The site on this acetyltransferase from Pseudomonadota posed a problem of mixed chemistry. Its strands presented nonpolar tryptophan, methionine and valine side chains, while its loops carried acidic groups and exposed backbone. A binder had to cover the greasy surface while giving any polar groups it buried a substitute for water.

Target sequence: MMTTPIGEPSDTIHIGPATTRHFCNLRNVELASFETLRAAGAVTGDPAASSDEELQVYLDAGLLLAAFDGTESSVGYAGGYISEGWLHIGEVDVHPEWQRQGIGRRLINALLTEGRTRHLVGAMLTTDRFAPFNAPFYSSLGFQAIEGDACPVRLKEILAAEAVKGLNPLRRVAMVLVF

Starting nanobody (VHH): QVQLVESGGGLVQAGGSLRLSCAASGNISSIAVIGWYRQTPGSQRELVATIDSLPSWEAGNTNYVDSVKGRFTISGDNAKNTVYLQMSSLKPEDTAVYYCNLVQLNDETRAWRFYWGQGTQVTVSS

Structure prediction before any mutation:
Amino acid sequence: MMTTPIGEPSDTIHIGPATTRHFCNLRNVELASFETLRAAGAVTGDPAASSDEELQVYLDAGLLLAAFDGTESSVGYAGGYISEGWLHIGEVDVHPEWQRQGIGRRLINALLTEGRTRHLVGAMLTTDRFAPFNAPFYSSLGFQAIEGDACPVRLKEILAAEAVKGLNPLRRVAMVLVF
Amino acid sequence: QVQLVESGGGLVQAGGSLRLSCAASGNISSIAVIGWYRQTPGSQRELVATIDSLPSWEAGNTNYVDSVKGRFTISGDNAKNTVYLQMSSLKPEDTAVYYCNLVQLNDETRAWRFYWGQGTQVTVSS
């Protein structure tokens, strides 16, 4: 079992754009963090990670950011895309050894800053309602839930697809931050 | 709840002007954003302009997409709960169904609600 590096892990981490050469490492972070989500009831089934095609969507949008440890390796990443004037945050992962050090917050804040610079309406995402690093975490950043029938059609379609993939629809929530 | 009614669409020659209205009725929150969107057949709705409600619809922050900057102006009238899109220097590519969207924060639940109007057709002939 690896432990958090002694001394200064989060203050040596820098947030910057990722490219295709980082895809393998980003998926490794995703797979490593999957068990944290499963233990909290947020996901089920076998571990899975984003495809090259999914990561390429974030890269093409200019919204694929990684938390680098001073090498080509990342300890976390976030990806998003723009739809209908909104920033959609599609993925945020931090390696278990680096969790609870504010890296996820830094990644999301970097995406939000870019969304504000592009004059978007706000940011949207879907997440688990109860896991502390999911909806409660996004609430601490100012996201608020969308009430049921008012949910935009695109987000309803995403939530429905999540249910088809086996995620518990009673646990899933769409959240919004208006800029 | 909330109802949004767009009006003011129609046929106009290139270079012309139209003013669209979005009248909101029902429980309107003090924290809200109204956006104008447009859609052509076979495409997703695209954002055109936004105005927020703080400190009032008349004084709210506005944003525009690049393709309409300098030609379209969004504005509001608190007393009428109405937001306007003044469209000038219209081009054939502005032809679309224009929709009003309201996103507002429910003060009691602290949750966002979204509402859409039914749309109004704008046709710009060359």

All structures and binding outcomes described here came from computation, and none was measured. Residues are numbered sequentially along each chain, not by an antibody convention.

The starting design was the first baseline. Its CDR3 lay along the target's Gln144 to Pro152 stretch, while framework residues Tyr37, Leu47 and Asn63 met the region around target Glu84, Trp86, His119 and Val121.

## Step 1: Trp112Arg

Trp112Arg, in CDR3, was predicted to be highly deleterious. The tryptophan had rested against target Gln144, Val176 and Val178 and hydrogen-bonded to the Val176 backbone, while its own main chain paired with those of Ala145 and Glu147. With arginine, the nanobody could not be placed reliably. A flexible, charged side chain was probably a poor cover for the valines.

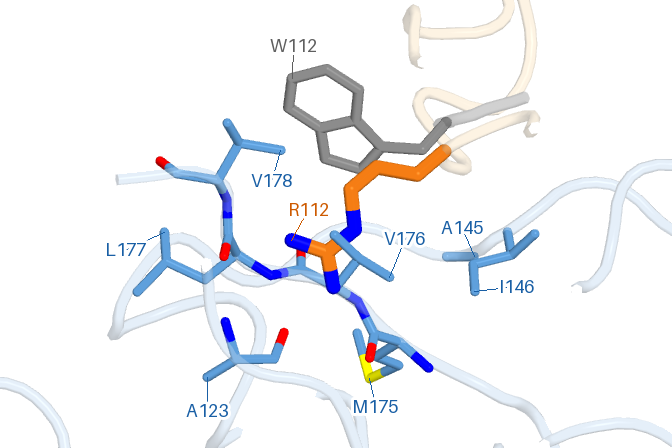
Trp112Arg overlaid on the baseline pose near target Ala145, Val176 and Val178, with the old side chain gray, the new one orange and target residues blue. Throughout, dashed lines are the polar contacts of just the one model drawn; the discussion ignores those that don't recur across predictions.

## Step 2: Glu108Arg

The CDR3 charge reversal Glu108Arg underperformed severely in silico. Glu108 had made no lasting contact with the target, yet the variant had no dependable binding mode. The contacts did not explain this loss.

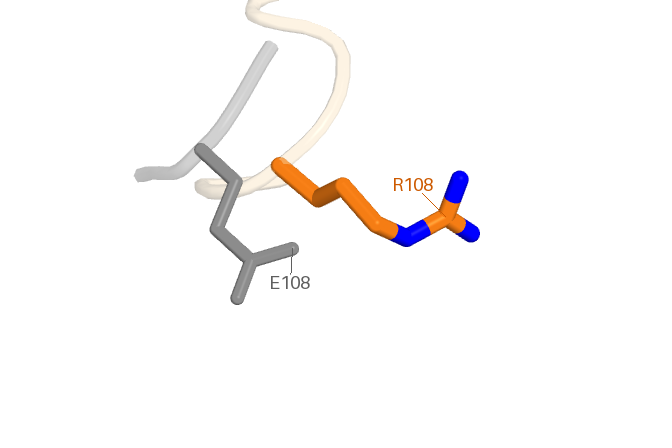
Glu108Arg overlaid on the baseline pose, with no target residue close enough to draw.

## Step 3: Val33Met

In CDR1, Val33Met was predicted to diminish binding sharply. The valine had only grazed target Val121 and Val178, and methionine left the arrangement of the complex uncertain. Although methionine is also nonpolar, its longer chain may have needed more room than was available.

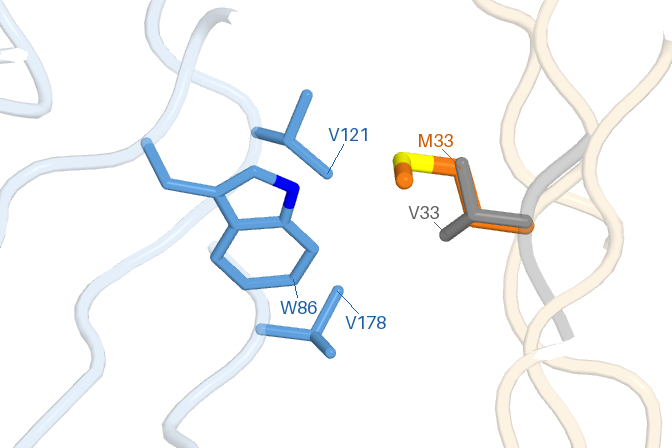
Val33Met overlaid on the baseline pose beside target Trp86, Val121 and Val178.

## Step 4: Phe114Tyr

Phe114Tyr, in CDR3, was predicted to be very harmful. The phenyl ring had nestled among target Trp86, Met124, Ile146, Pro152 and Val176, whereas the variant found no convincing placement. This nonpolar pocket plausibly offered the added hydroxyl neither space nor a good hydrogen-bond partner.

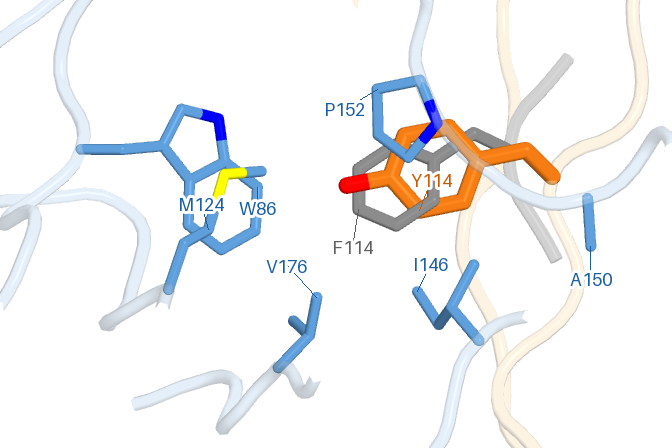
Phe114Tyr among target Trp86, Met124, Ile146, Pro152 and Val176.

## Step 5: Phe114Trp

Phe114Trp underperformed the baseline by a wide margin in silico. Phenylalanine's contacts with the same pocket gave way to an ill-defined complex. Aromatic character alone was evidently insufficient, and the double ring was probably too bulky.

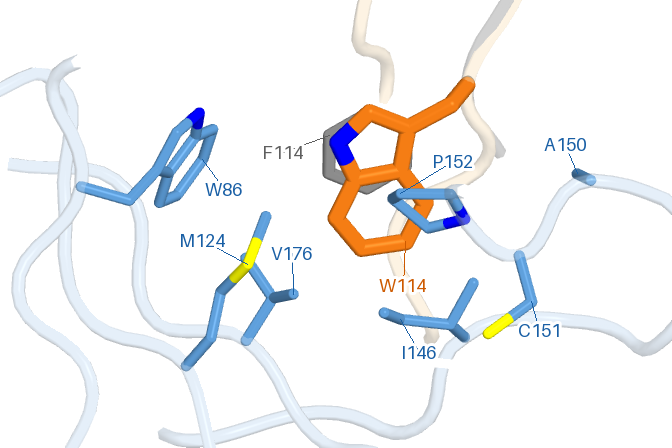
Phe114Trp overlaid on the baseline pose among target Trp86, Met124, Ile146 and Pro152.

## Step 6: Gln104Val

Gln104Val, in CDR3, was predicted to be beneficial and entered the baseline. Neither side chain touched the target consistently, but hydrogen bonds appeared elsewhere: from binder Asn106 to target Glu147, and between the backbones of binder Phe114 and target Ala150. Valine favors extended backbone conformations, so it may have helped by shaping the loop.

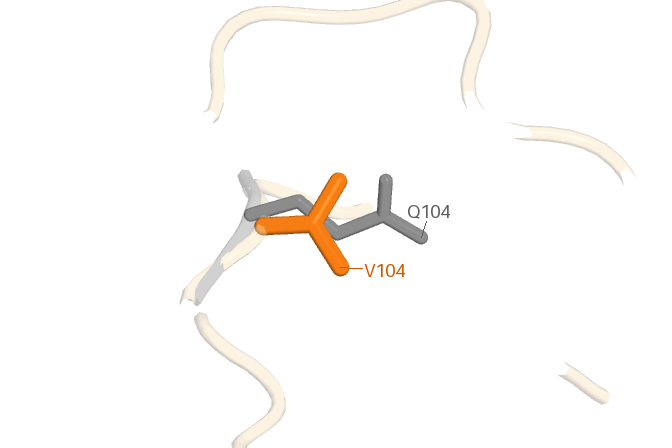
Gln104Val, with no target residue close enough to draw.

## Step 7: Phe114Val

Against the new baseline, Phe114Val was predicted to be strongly deleterious. Phenylalanine had supplied both the pocket contacts and the backbone bond to target Ala150, and with valine no trustworthy complex emerged. Valine was likely too short to reach across the pocket.

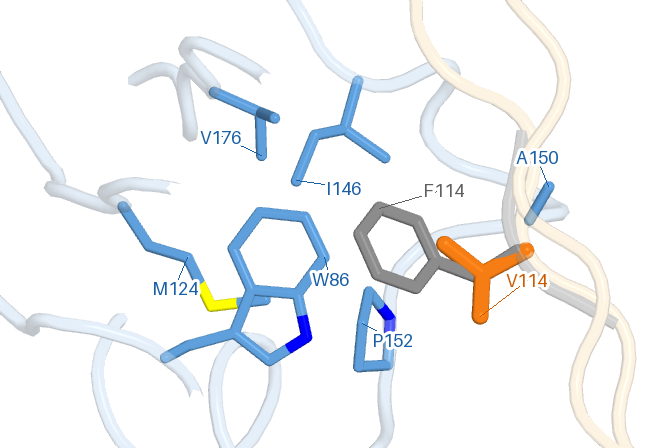
Phe114Val overlaid on the baseline pose near target Trp86, Met124, Ile146 and Ala150.

## Step 8: Thr50Ile

The CDR2 substitution Thr50Ile was predicted to diminish binding greatly. Threonine had lightly brushed target Val121, and isoleucine left the nanobody's position unresolved. Either the extra bulk or the lost hydroxyl could have been responsible, but so faint a contact could not settle which.

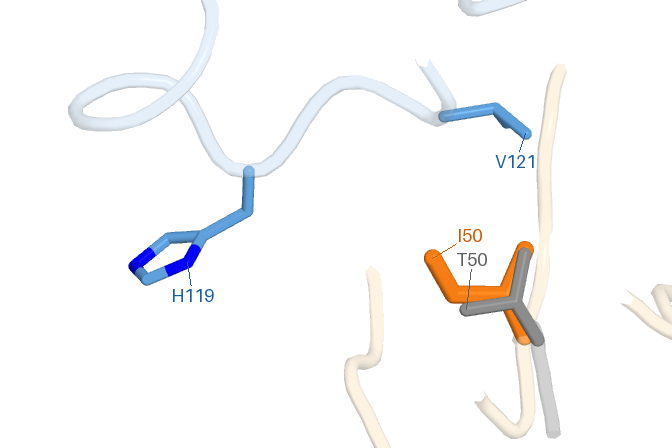
Thr50Ile overlaid on the baseline pose beside target His119 and Val121.

## Step 9: Phe114Ile

Phe114Ile underperformed heavily in silico. Where phenylalanine had bridged target Trp86, Met124 and their pocket neighbors, isoleucine yielded no reliable docking arrangement. Because isoleucine is strongly hydrophobic, this suggested that the pocket also selected for shape, preferring a flat ring to a branched chain.

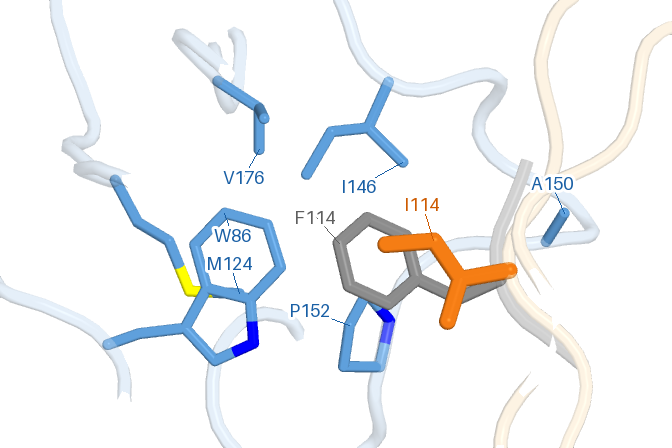
Phe114Ile overlaid on the baseline pose near target Trp86, Met124, Pro152 and Val176.

## Step 10: Trp112Tyr

Trp112Tyr was predicted to boost binding and was carried forward with Gln104Val. Tyrosine preserved the contacts with target Gln144, Val176 and Val178, along with the backbone pairing to Ala145 and Glu147. Binder Val33 settled against target Val121, although binder Tyr37 lost its bond to the target Glu84 backbone and binder Thr109 stopped leaning on Glu147. The smaller ring may have covered the same patch while letting the nanobody seat better.

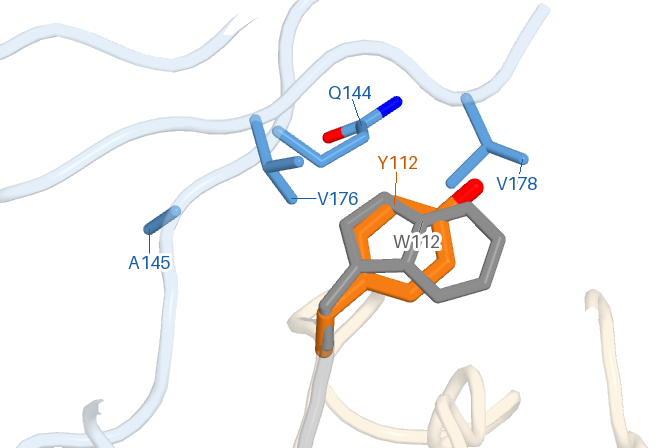
Trp112Tyr beside target Gln144, Ala145, Val176 and Val178.

## Step 11: Thr109Ile

Thr109Ile, in CDR3, was predicted to be severely harmful. Threonine's hydrogen bond to target Glu147 became a simple packing contact, and binder Asn106 lost its bond to the same residue. A new contact between binder Arg110 and target Gln144 did not compensate. Depriving an acidic residue of polar partners was the likely cost.

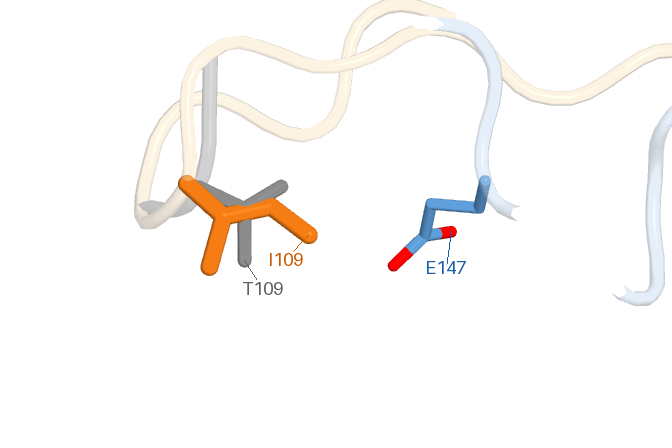
Thr109Ile next to target Glu147.

## Step 12: Phe114Met

Phe114Met underperformed the baseline in silico. Methionine still reached target Trp86 and Pro152, but gave up Met124, Ile146, Val176 and the backbone bond to Ala150. The bond from binder Asn106 to target Glu147 also disappeared. In exchange, binder Tyr37 regained the target Glu84 backbone and binder Tyr112 met target Ile146. The flexible chain apparently filled only part of the pocket.

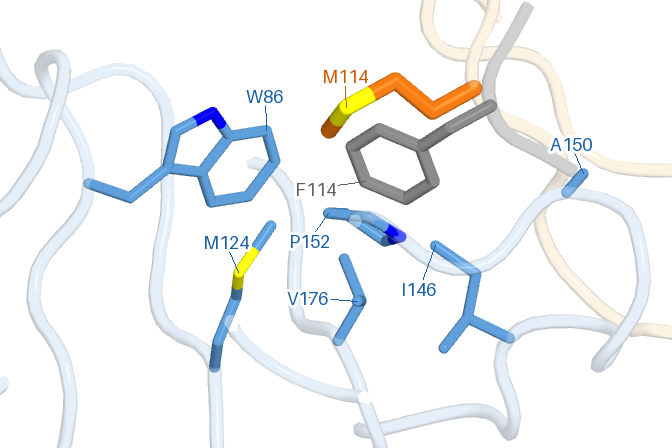
Phe114Met among target Trp86, Met124, Ile146, Ala150, Pro152 and Val176.

## Step 13: Asp52Arg

Asp52Arg, in CDR2, was predicted to be helpful and joined the baseline. Aspartate had lacked a stable target partner, whereas arginine hydrogen-bonded to the backbone of Phe179, the target's last residue. Arginine's length and donor groups probably allowed this, and its positive charge may also have suited the chain's end.

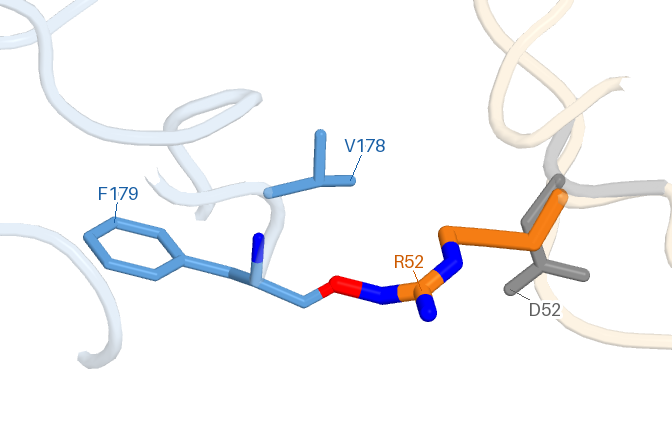
Asp52Arg near target Val178 and Phe179.

## Step 14: Arg52Ser

Arg52Ser was predicted to diminish binding, so arginine stayed. Serine made no persistent target contact, and the bond to target Phe179 vanished, though binder Tyr37 recovered its bond to the target Glu84 backbone. Since serine is uncharged, the result suggested that arginine had contributed something beyond the removal of aspartate's negative charge.

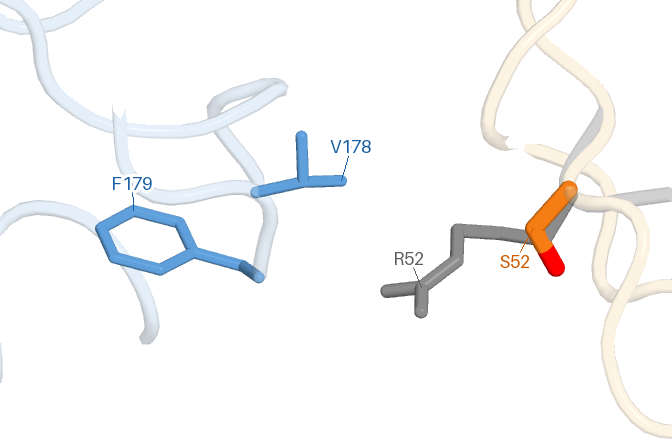
Arg52Ser near target Val178 and Phe179.

## Step 15: Asn106Asp

Asn106Asp, in CDR3, was predicted to be deleterious and was not kept. Asparagine had hydrogen-bonded to target Glu147, while aspartate held no regular contact. The two are nearly the same shape, so the probable causes were the lost amide donor and repulsion between acids.

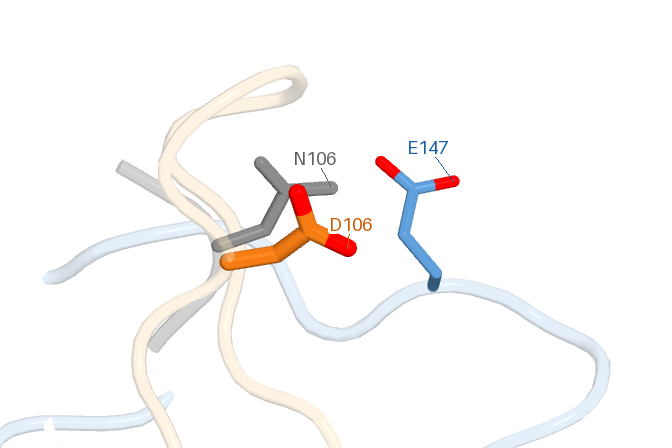
Asn106Asp next to target Glu147.

## The resulting design

The best design overall was Asp52Arg/Gln104Val/Trp112Tyr, which far outperformed the starting nanobody in silico and had a confidently predicted interface.

Final sequence: QVQLVESGGGLVQAGGSLRLSCAASGNISSIAVIGWYRQTPGSQRELVATIRSLPSWEAGNTNYVDSVKGRFTISGDNAKNTVYLQMSSLKPEDTAVYYCNLVVLNDETRAYRFYWGQGTQVTVSS

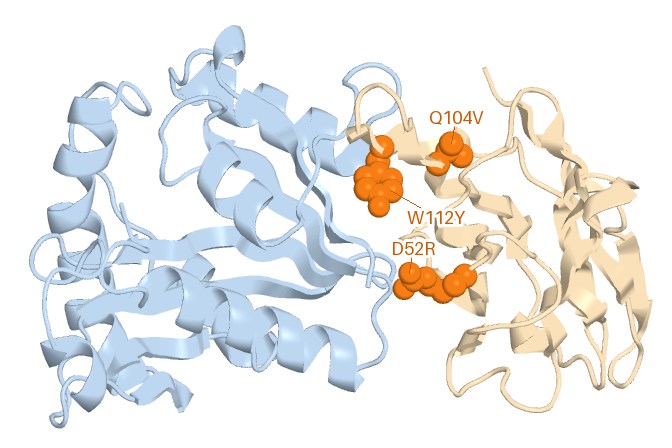
The whole final complex, with the target pale blue, the binder pale orange and the side chains of Asp52Arg/Gln104Val/Trp112Tyr as orange spheres.

## What this target wants

The predictions favored a pair of aromatic anchors in CDR3, each supported by backbone pairing with the target. Binder position 114 called for phenylalanine in the pocket of target Trp86, Met124, Ile146 and Pro152. At binder position 112, over target Val176 and Val178, tyrosine was preferred to tryptophan.

Around these anchors, the models favored hydrogen-bond donors and well-placed positive charges. Binder Asn106 and Thr109 engaged target Glu147, binder Arg113 formed salt bridges with target Glu147 and Asp149, and binder Arg52 reached the target Phe179 backbone. Framework Tyr37, Arg45 and Leu47 covered the target's Glu84 to Trp86 stretch, and valine at binder position 104 appeared to help indirectly.

The predictions argued against larger, hydroxylated or aliphatic replacements for binder Phe114, against arginine at 112, and against facing target Glu147 with isoleucine at 109 or aspartate at 106. They also disfavored Val33Met, Thr50Ile and Glu108Arg, so binder positions with little or no target contact could not be assumed free to change.